# Mutating a minibinder against a bacterial protein-L-isoaspartate O-methyltransferase

An aspartate projects from a surface helix of the target, with a patch of leucine, valine and isoleucine beside it. The target is protein-L-isoaspartate O-methyltransferase from Betaproteobacteria, and the binder was a 67-residue miniprotein. Every structure and outcome here is a model's prediction, unverified by experiment.

Target sequence: MNIEQVRFNMVEQQIRTWDVLDTDVLDLLHVIKRETFVPTEQREYALMDIETPLTPVSKTQKMWSPRMEARILQDIALDGSEHVLEVGTGSGYLTALLAARSNKVTSVEIDPALTAFAAENLRRAKINNVSPHTGDAAHGFASAGPFDVMVFTGSMEVVPEAALTQLKAGGKLFAIVGKAPTMYAKILRKSAGGMITERTLFETQVAALENAARAPAFIF

Starting binder: MSRDEEIKELAKEFATSEKARRRLFQLLGKMGVPIEVYRKIKELQKEDKDLRPDVIMEVLKEFLKNQ

This is the structural model for those sequences.
């Protein structure tokens, strides 16, 4: 079975079956080749329904599964006009998906080795509307903001107020919020008047974002 | 079937067949065309959901000539 048939099966049998129905998202998965964003030794596993390791030694430096990344791209619902902040560049695969559906992506990665890895992957894929940075953006990246969309690629206990301040009116923020084993994927929206509402998408569990915001201790 | 003939056949069904559209993007991906082709086709679809085959082929002609 050739790689294009494997990709077709991934889309039709793993991703569509998890309520990813947006045809623009599904079409994109054939154009941006996930296996070119993984370490060489992981390429045979790249299209499996798993989190793909990015380093041999880290248990937390993994790509999210193909269906997770596709579902997030669908639920954020980009229209092509957005300036997106991505926190946690990783391999650059989700970065590339976001870039294909938005005006530009500022992507921040705390590990400079992963920043370099992602930048090379994006260059090979000829993705030209990404600004990669090394830094700690757990609370946002104000120097490049404000943003139409903000995407956090690791979990946090609470969404920090600093991140919400950097979101434009009418903007959306995606985060996985909670503490293992109970976490929820959420979209927060800022109204024209600055009010924040949220929508819970699904329950999941992922590695915590480095330096992620924590809920304050309660004293009753 | 040649690559060009397959592209033309898929373009005829682009607006009416999800499978034909998906196969077209699969073929474009295999050929390594720039992501700008995807972006342009999706931009045109926003303007006209019944995107005609000749419009699709016109977008593709520019990029395929550089292959």
């Amino acid at each position: 079975m050739n790689i294009e048939q494997v990709r077709f099966n991934m889309v039709e049998q793993q991703i569509r079956t998890w309520d990813v129905l947006d045809t623009d998202v599904l079409d994109l998965l054939h154009v941006i080749k996930r296996e070119t964003f993984v370490p060489t030794e992981q390429r045979e596993y790249a299209l499996m329904d798993i989190e793909t390791p990015l380093t041999p030694v880290s248990k937390t430096q993994k790509m999210w599964s193909p269906r997770m990344e596709a579902r997030i791209l669908q639920d954020i619902a980009l229209d092509g006009s957005e300036h997106v902040l991505e926190v946690g560049t990783g391999s650059g695969y989700l970065t590339a998906l976001l870039a294909a559906r938005s005006n530009k992506v500022t992507s921040v990665e705390i590990d400079p080795a992963l920043t370099a890895f992602a930048a090379e992957n994006l260059r090979r894929a000829k993705i030209n509307n990404v600004s990669p940075h090394t830094g700690d953006a757990a609370h946002g990246f104000a120097s490049a903001g404000p943003f139409d969309v903000m995407v956090f690629t690791g979990s946090m206990e609470v969404v920090p107020e600093a991140a919400l301040t950097q979101l434009k009116a009418g903007g959306k923020l995606f985060a996985i919020v909670g503490k293992a084993p109970t976490m929820y994927a959420k979209i927060l929206r800022k109204s024209a008047g600055g009010m924040i509402t949220e929508r819970t998408l699904f329950e999941t569990q992922v590695a915590a974002l480095e330096n992620a915001a924590r809920a304050p201790a309660f004293i009753f | 079937m040649s690559r060009d003939e397959e592209i033309k056949e898929l373009a005829k069904e682009f607006a009416t067949s999800e499978k034909a559209r998906r196969r077209l993007f699969q073929l474009l991906g295999k050929m390594g065309v720039p992501i700008e082709v995807y972006r342009k086709i999706k931009e045109l679809q926003k303007e006209d959901k019944d995107l005609r085959p000749d419009v699709i082929m016109e977008v593709l002609k520019e990029f395929l000539k550089n292959q």

That aspartate is D27. In the starting model, the binder's second and third helices met over it, with R21, F25, Y38 and K42 all in contact. A script chose the mutations, and each candidate was built from the current lead and compared with it.

## Candidate 1

The mutations were R to I at position 22 and K to R at position 42. R22 had formed a salt bridge with target E12 and rested on H30, while K42 bridged target D24 and D27.

Predicted affinity fell far below that of the starting design, which remained the lead. I22 lay against target F8 and H30 but could not pair with E12, and R42 kept only D24. Losing these charge pairs probably hurt, though the mutations cannot be separated.

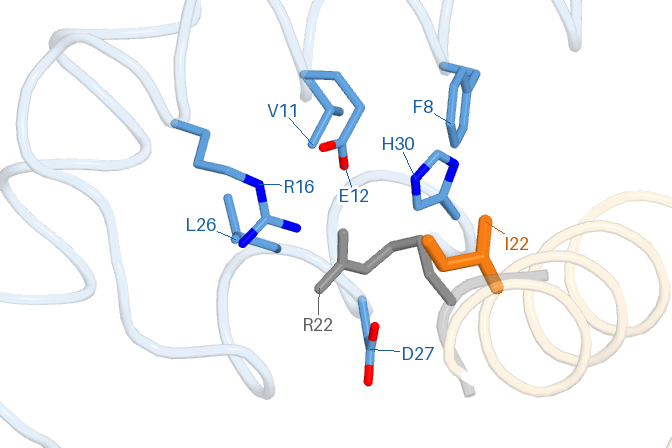
R to I at position 22 near target F8, E12 and H30, with the old side chain gray, the new one orange and target residues blue. Each close-up shows one of several predicted models, with close polar atoms joined by dashes; the text counts only contacts that most of the models share.

## Candidate 2

The mutation was K to E at position 30, where lysine had lain against target E4.

The computed affinity exceeded the current lead's, and this candidate took over. Glutamate also lay against E4, now like charge beside like, so that contact does not explain the gain. Target K33 is nearby and may prefer an acidic neighbor, although no salt bridge appeared.

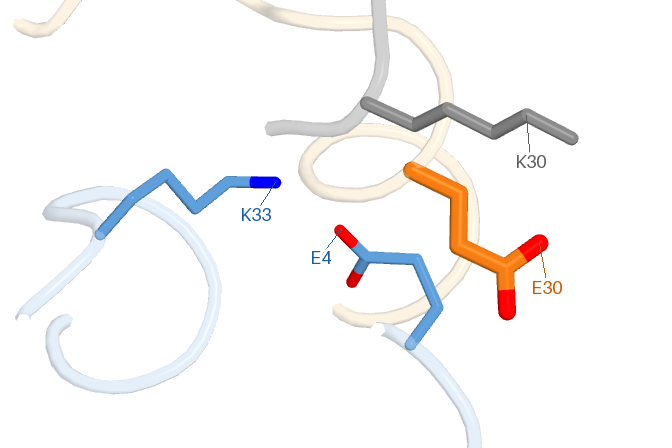
K to E at position 30, with target E4 and K33.

## Candidate 3

This combined I to V at position 35, V to I at position 37 and Q to Y at position 45. I35 had sat on target I32, A100 and I127. V37 had no steady contact, and Q45 only grazed target D24.

The modelled grip tightened, and all three mutations were carried forward. V35 retained target I32 and I127, while I37 and Y45 made no lasting contact. Binder R21 also lost its salt bridge to D27. The contacts offer no clear reason for the improvement.

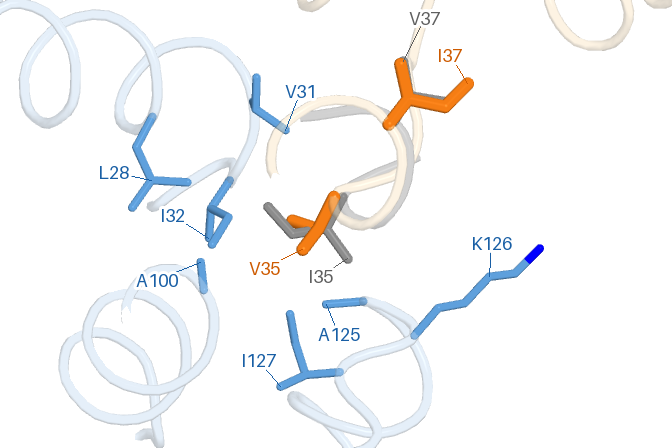
I to V at position 35 and V to I at position 37, near target I32, A100 and I127.

## Candidate 4

Both mutations lay in the first helix: D to S at position 4 and A to V at position 11. Neither original residue had steady contact with the target.

The pair was predicted to bind more readily and joined the lead. The new side chains stayed off the interface too, but binder R22 gained packing on target L26 and a salt bridge to D27. An indirect effect on how the helices sit is plausible.

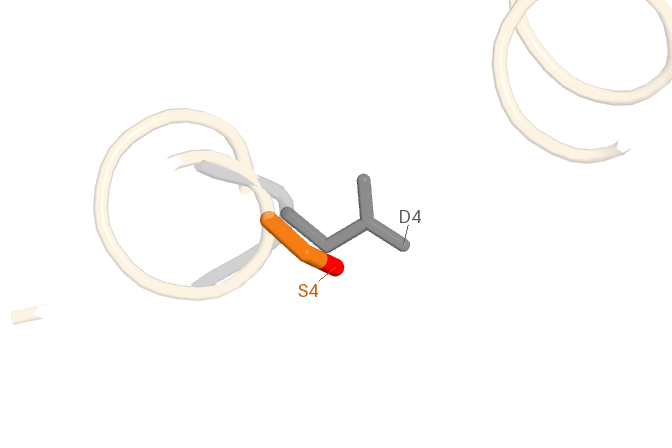
D to S at position 4, with no target residue close enough to draw.

## Candidate 5

The mutation was R to S at position 21, where arginine by now only brushed target D27.

Binding was predicted to be about the same, so the lead stood. Serine hydrogen-bonded to D27, while binder R22 exchanged its salt bridge with that residue for a backbone hydrogen bond. Gains and losses may have cancelled.

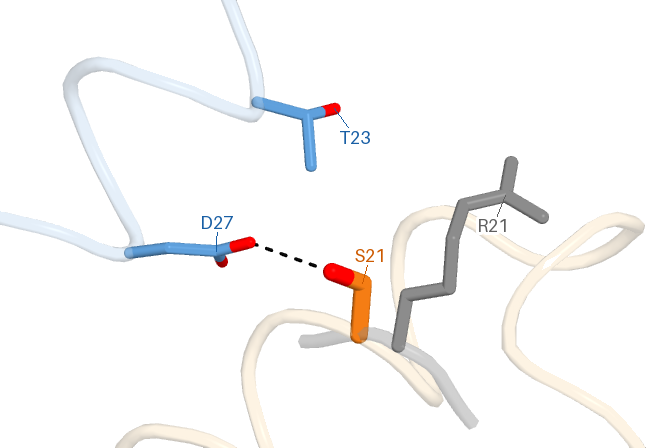
R to S at position 21, with target T23 and D27.

## Candidate 6

This paired R to K at position 22 with Y to F at position 38. R22 had bridged target E12 and D27 and leaned on T23 and L26. Y38 had lain against target D27, L28, V31 and R101, hydrogen-bonding to the backbone of D24.

In the model, these mutations disfavored complex formation and were dropped. K22 kept only the E12 bridge, and F38, lacking the hydroxyl, lost the D24 bond and the R101 contact. Either conservative substitution could account for the decline.

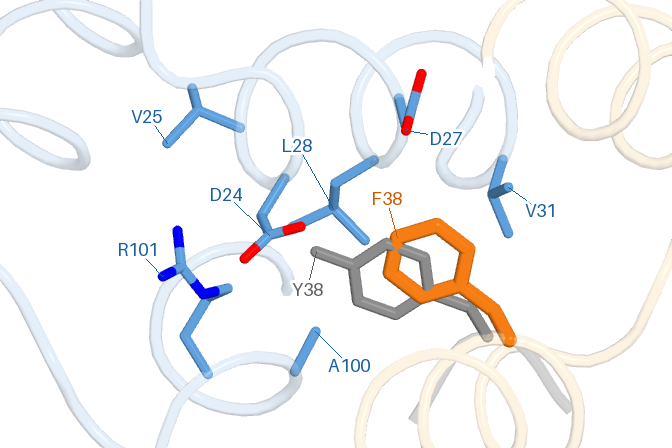
Y to F at position 38, with target D24, D27, L28, V31 and R101.

## Candidate 7

The mutations were V to I at position 35, E to R at position 36 and Y to I at position 38. V35 had touched target I32 and I127, E36 had no steady partner, and Y38 spanned target D24 to V31.

Expected affinity dropped sharply from the current lead's, and the model could not place the binder with confidence. Isoleucine at 35 had been accommodated earlier, so I would suspect the missing tyrosine first.

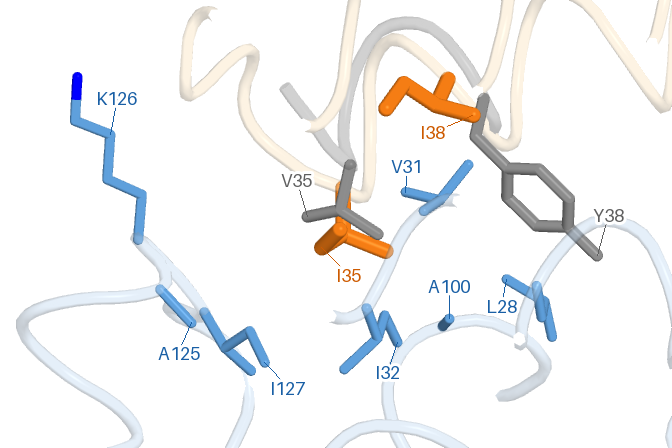
V to I at position 35 and Y to I at position 38, with target L28, V31, I32 and I127.

## Candidate 8

This combined E to H at position 18, E to A at position 36 and Y to W at position 38. E18 had rested on target T23, E36 was free of the target, and Y38 held the D24 backbone.

The predicted affinity trailed the current lead's by a wide margin. H18 scarcely reached T23, and A36 stayed clear. W38 packed against target D24, L28, V31 and A100 without the hydrogen bond, and binder R39 lost hold of A100. The larger ring may have crowded its neighbor.

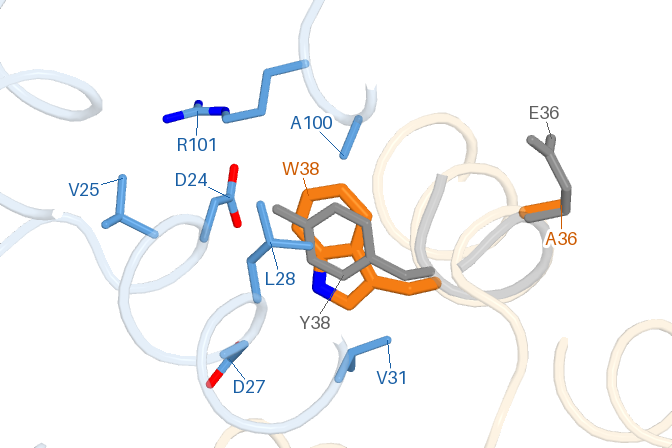
Y to W at position 38 and E to A at position 36, with target D24, L28, V31 and A100.

## Candidate 9

The sole mutation was Y to L at position 38, replacing the ring that lay across target D27, L28, V31 and R101.

The modelled grip loosened drastically, and no reliable pose emerged. Here the loss belongs to position 38 alone. Leucine is hydrophobic but probably lacks the reach and flat face this site needs, and it has no hydroxyl for the D24 backbone.

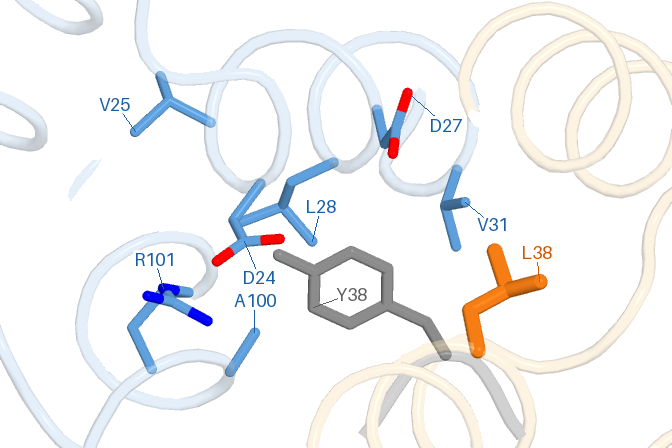
Y to L at position 38, laid onto the earlier design's pose, with target D24, L28, V31 and R101.

## Candidate 10

The mutations were F to K at position 25, E to Q at position 36 and K to H at position 42. F25 had covered target D27, E36 lacked a steady contact, and K42 paired with target D24 and D27.

This candidate was predicted to associate far less readily than the current lead, and its placement was uncertain. Histidine, shorter and mostly neutral, would be a poor partner for the aspartates, though losing the F25 ring may matter as much.

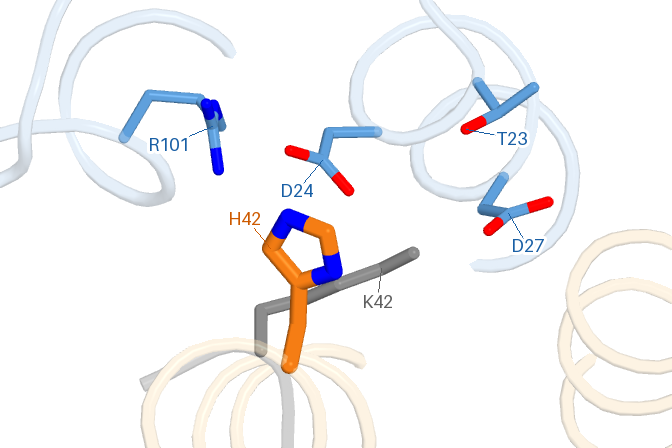
K to H at position 42, laid onto the earlier design's pose, with target D24 and D27.

## Candidate 11

This paired E to M at position 30 with V to F at position 33. E30 had adjoined target E4, and V33, in the loop between helices, touched target V31.

The prediction was much weaker binding. M30 still met E4, but F33 made no steady contact, and binder Q26 came away from target F8. Phenylalanine may be too bulky for this turn, and the loss of glutamate may have contributed.

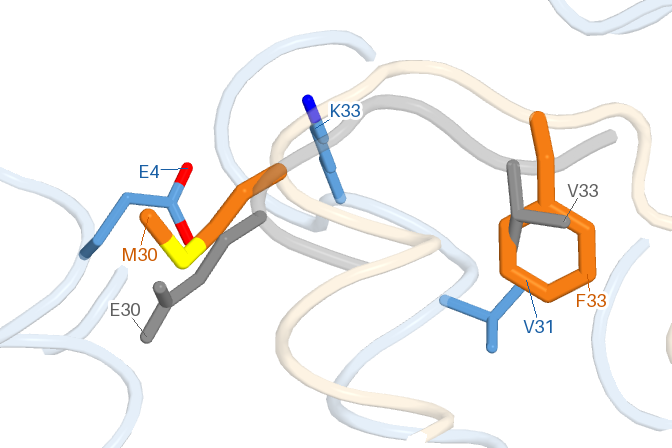
E to M at position 30 and V to F at position 33, with target E4, V31 and K33.

## Candidate 12

The mutations were E to S at position 18, R to M at position 21 and E to K at position 30. The original residues had touched target T23, D27 (faintly) and E4, respectively.

Relative to the current lead, the set strongly disfavored the computed complex. Each replacement kept the same neighbor, but binder R22 lost T23 and its bridge to D27. Restoring lysine also undid the mutation from candidate 2, which probably explains part of the fall.

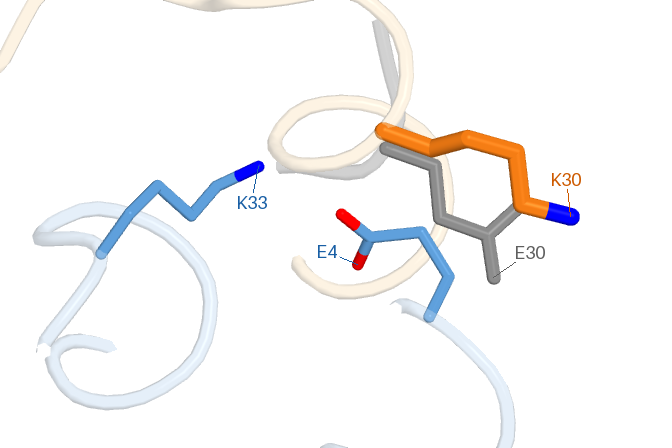
E to K at position 30, with target E4 and K33.

## Candidate 13

The mutation was E to L at position 30, removing the negative charge beside target E4.

The binder showed a loss in predicted affinity. Leucine still packed on E4, and binder Q26 even gained a hydrogen bond to target E12, so the contacts leave this unexplained. Taken with the lysine comparison, it suggests that glutamate's charge is useful here.

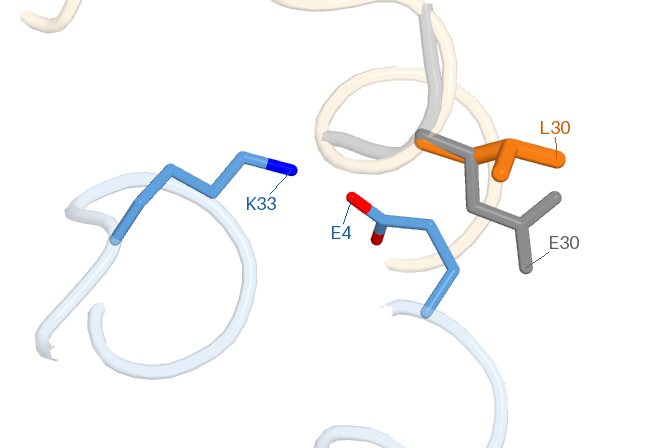
E to L at position 30, with target E4 and K33.

## Candidate 14

This paired F to R at position 25 with Y to W at position 38. Both original rings had lain against target D27, with Y38 also contacting L28 and V31.

The expected affinity lagged far behind the current lead's, with no trustworthy pose. Arginine might seem a natural partner for D27, but changing both rings probably disrupted the central packing. Their separate effects are unknown.

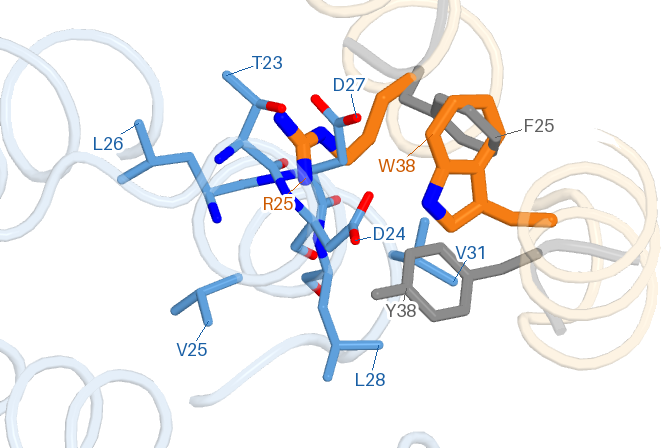
F to R at position 25 and Y to W at position 38, laid onto the earlier design's pose, with target D24, D27, L28 and V31.

## Candidate 15

The mutations were R to K at position 21 and F to Y at position 25. R21 had grazed target D27, and F25 had packed against it.

The predicted hold on the target was greatly weakened. K21 bridged target D24 and D27 and hydrogen-bonded to T23, and Y25 added V31. However, binder Y38 lost target D27 and R101, and binder K42 came close to the like-charged R101. The new contacts may have come at the cost of better ones.

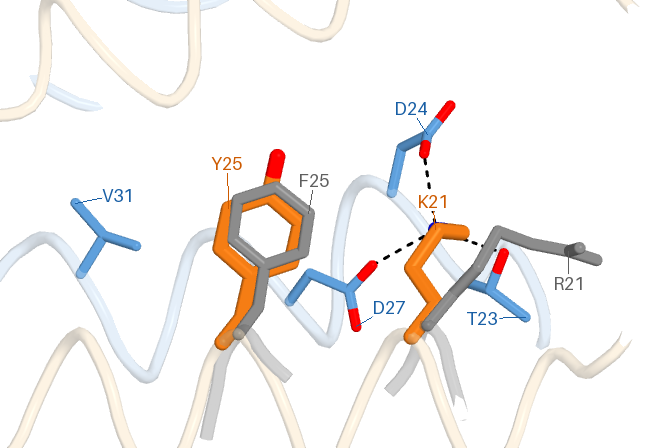
F to Y at position 25 and R to K at position 21, with target T23, D24, D27 and V31.

## Candidate 16

This combined E to N at position 30, R to D at position 39 and K to L at position 42. E30 had adjoined target E4, R39 hydrogen-bonded to the backbone of target A99, A100 and S102, and K42 bridged D24 and D27.

Predicted association was far poorer, and the model settled on no dependable arrangement. Aspartate cannot donate arginine's hydrogen bonds, nor can leucine form salt bridges, so the third helix probably lost its main polar anchors.

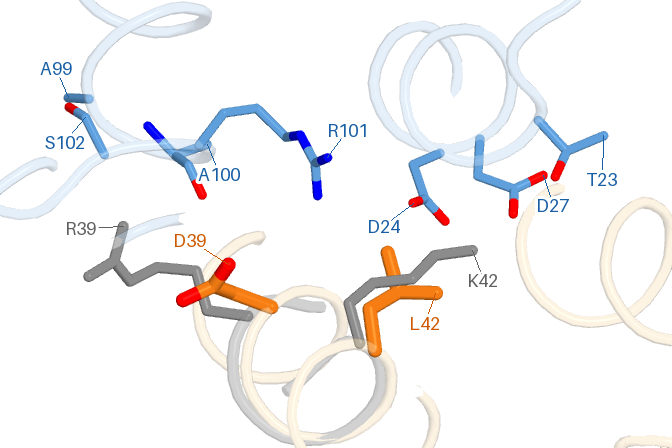
R to D at position 39 and K to L at position 42, laid onto the earlier design's pose, with target D24, D27, A99, A100 and S102.

## The resulting design

Candidate 4 was the best overall, with a confidently modelled interface and predicted binding far better than the start. It carried S4, V11, E30, V35, I37 and Y45.

Final binder: MSRSEEIKELVKEFATSEKARRRLFQLLGEMGVPVEIYRKIKELYKEDKDLRPDVIMEVLKEFLKNQ

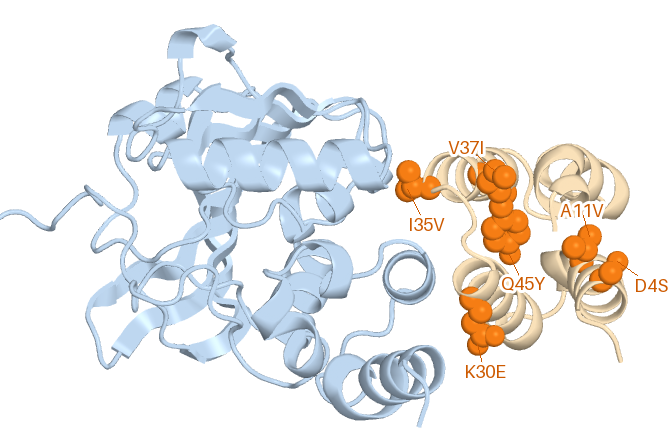
The whole final complex, with the target pale blue, the binder pale orange and side chains that differ from the start as orange spheres.

## What this target wants

The predictions favor tyrosine at binder position 38, its ring on target L28 and V31 and its hydroxyl at the D24 backbone. Around it they favor F25 over target D27, R22 reaching target E12 and D27, and K42 pairing with D24 and D27. R39 supplies hydrogen bonds to the backbone around target A100, while compact V33 and V35 cover target V31, I32 and I127. Apart from Y38, the evidence for these residues comes from contacts and combined mutations.

At position 30, glutamate was favored over both lysine and leucine, despite the neighboring target E4. Position 21 tolerated serine.

The predictions argue against replacing Y38, and more tentatively against stripping positive charge from positions 22, 39 and 42, putting a basic residue at 25 or adding bulk at 33. They also caution against judging a mutation by its new contacts alone, since added salt bridges accompanied one of the large predicted losses.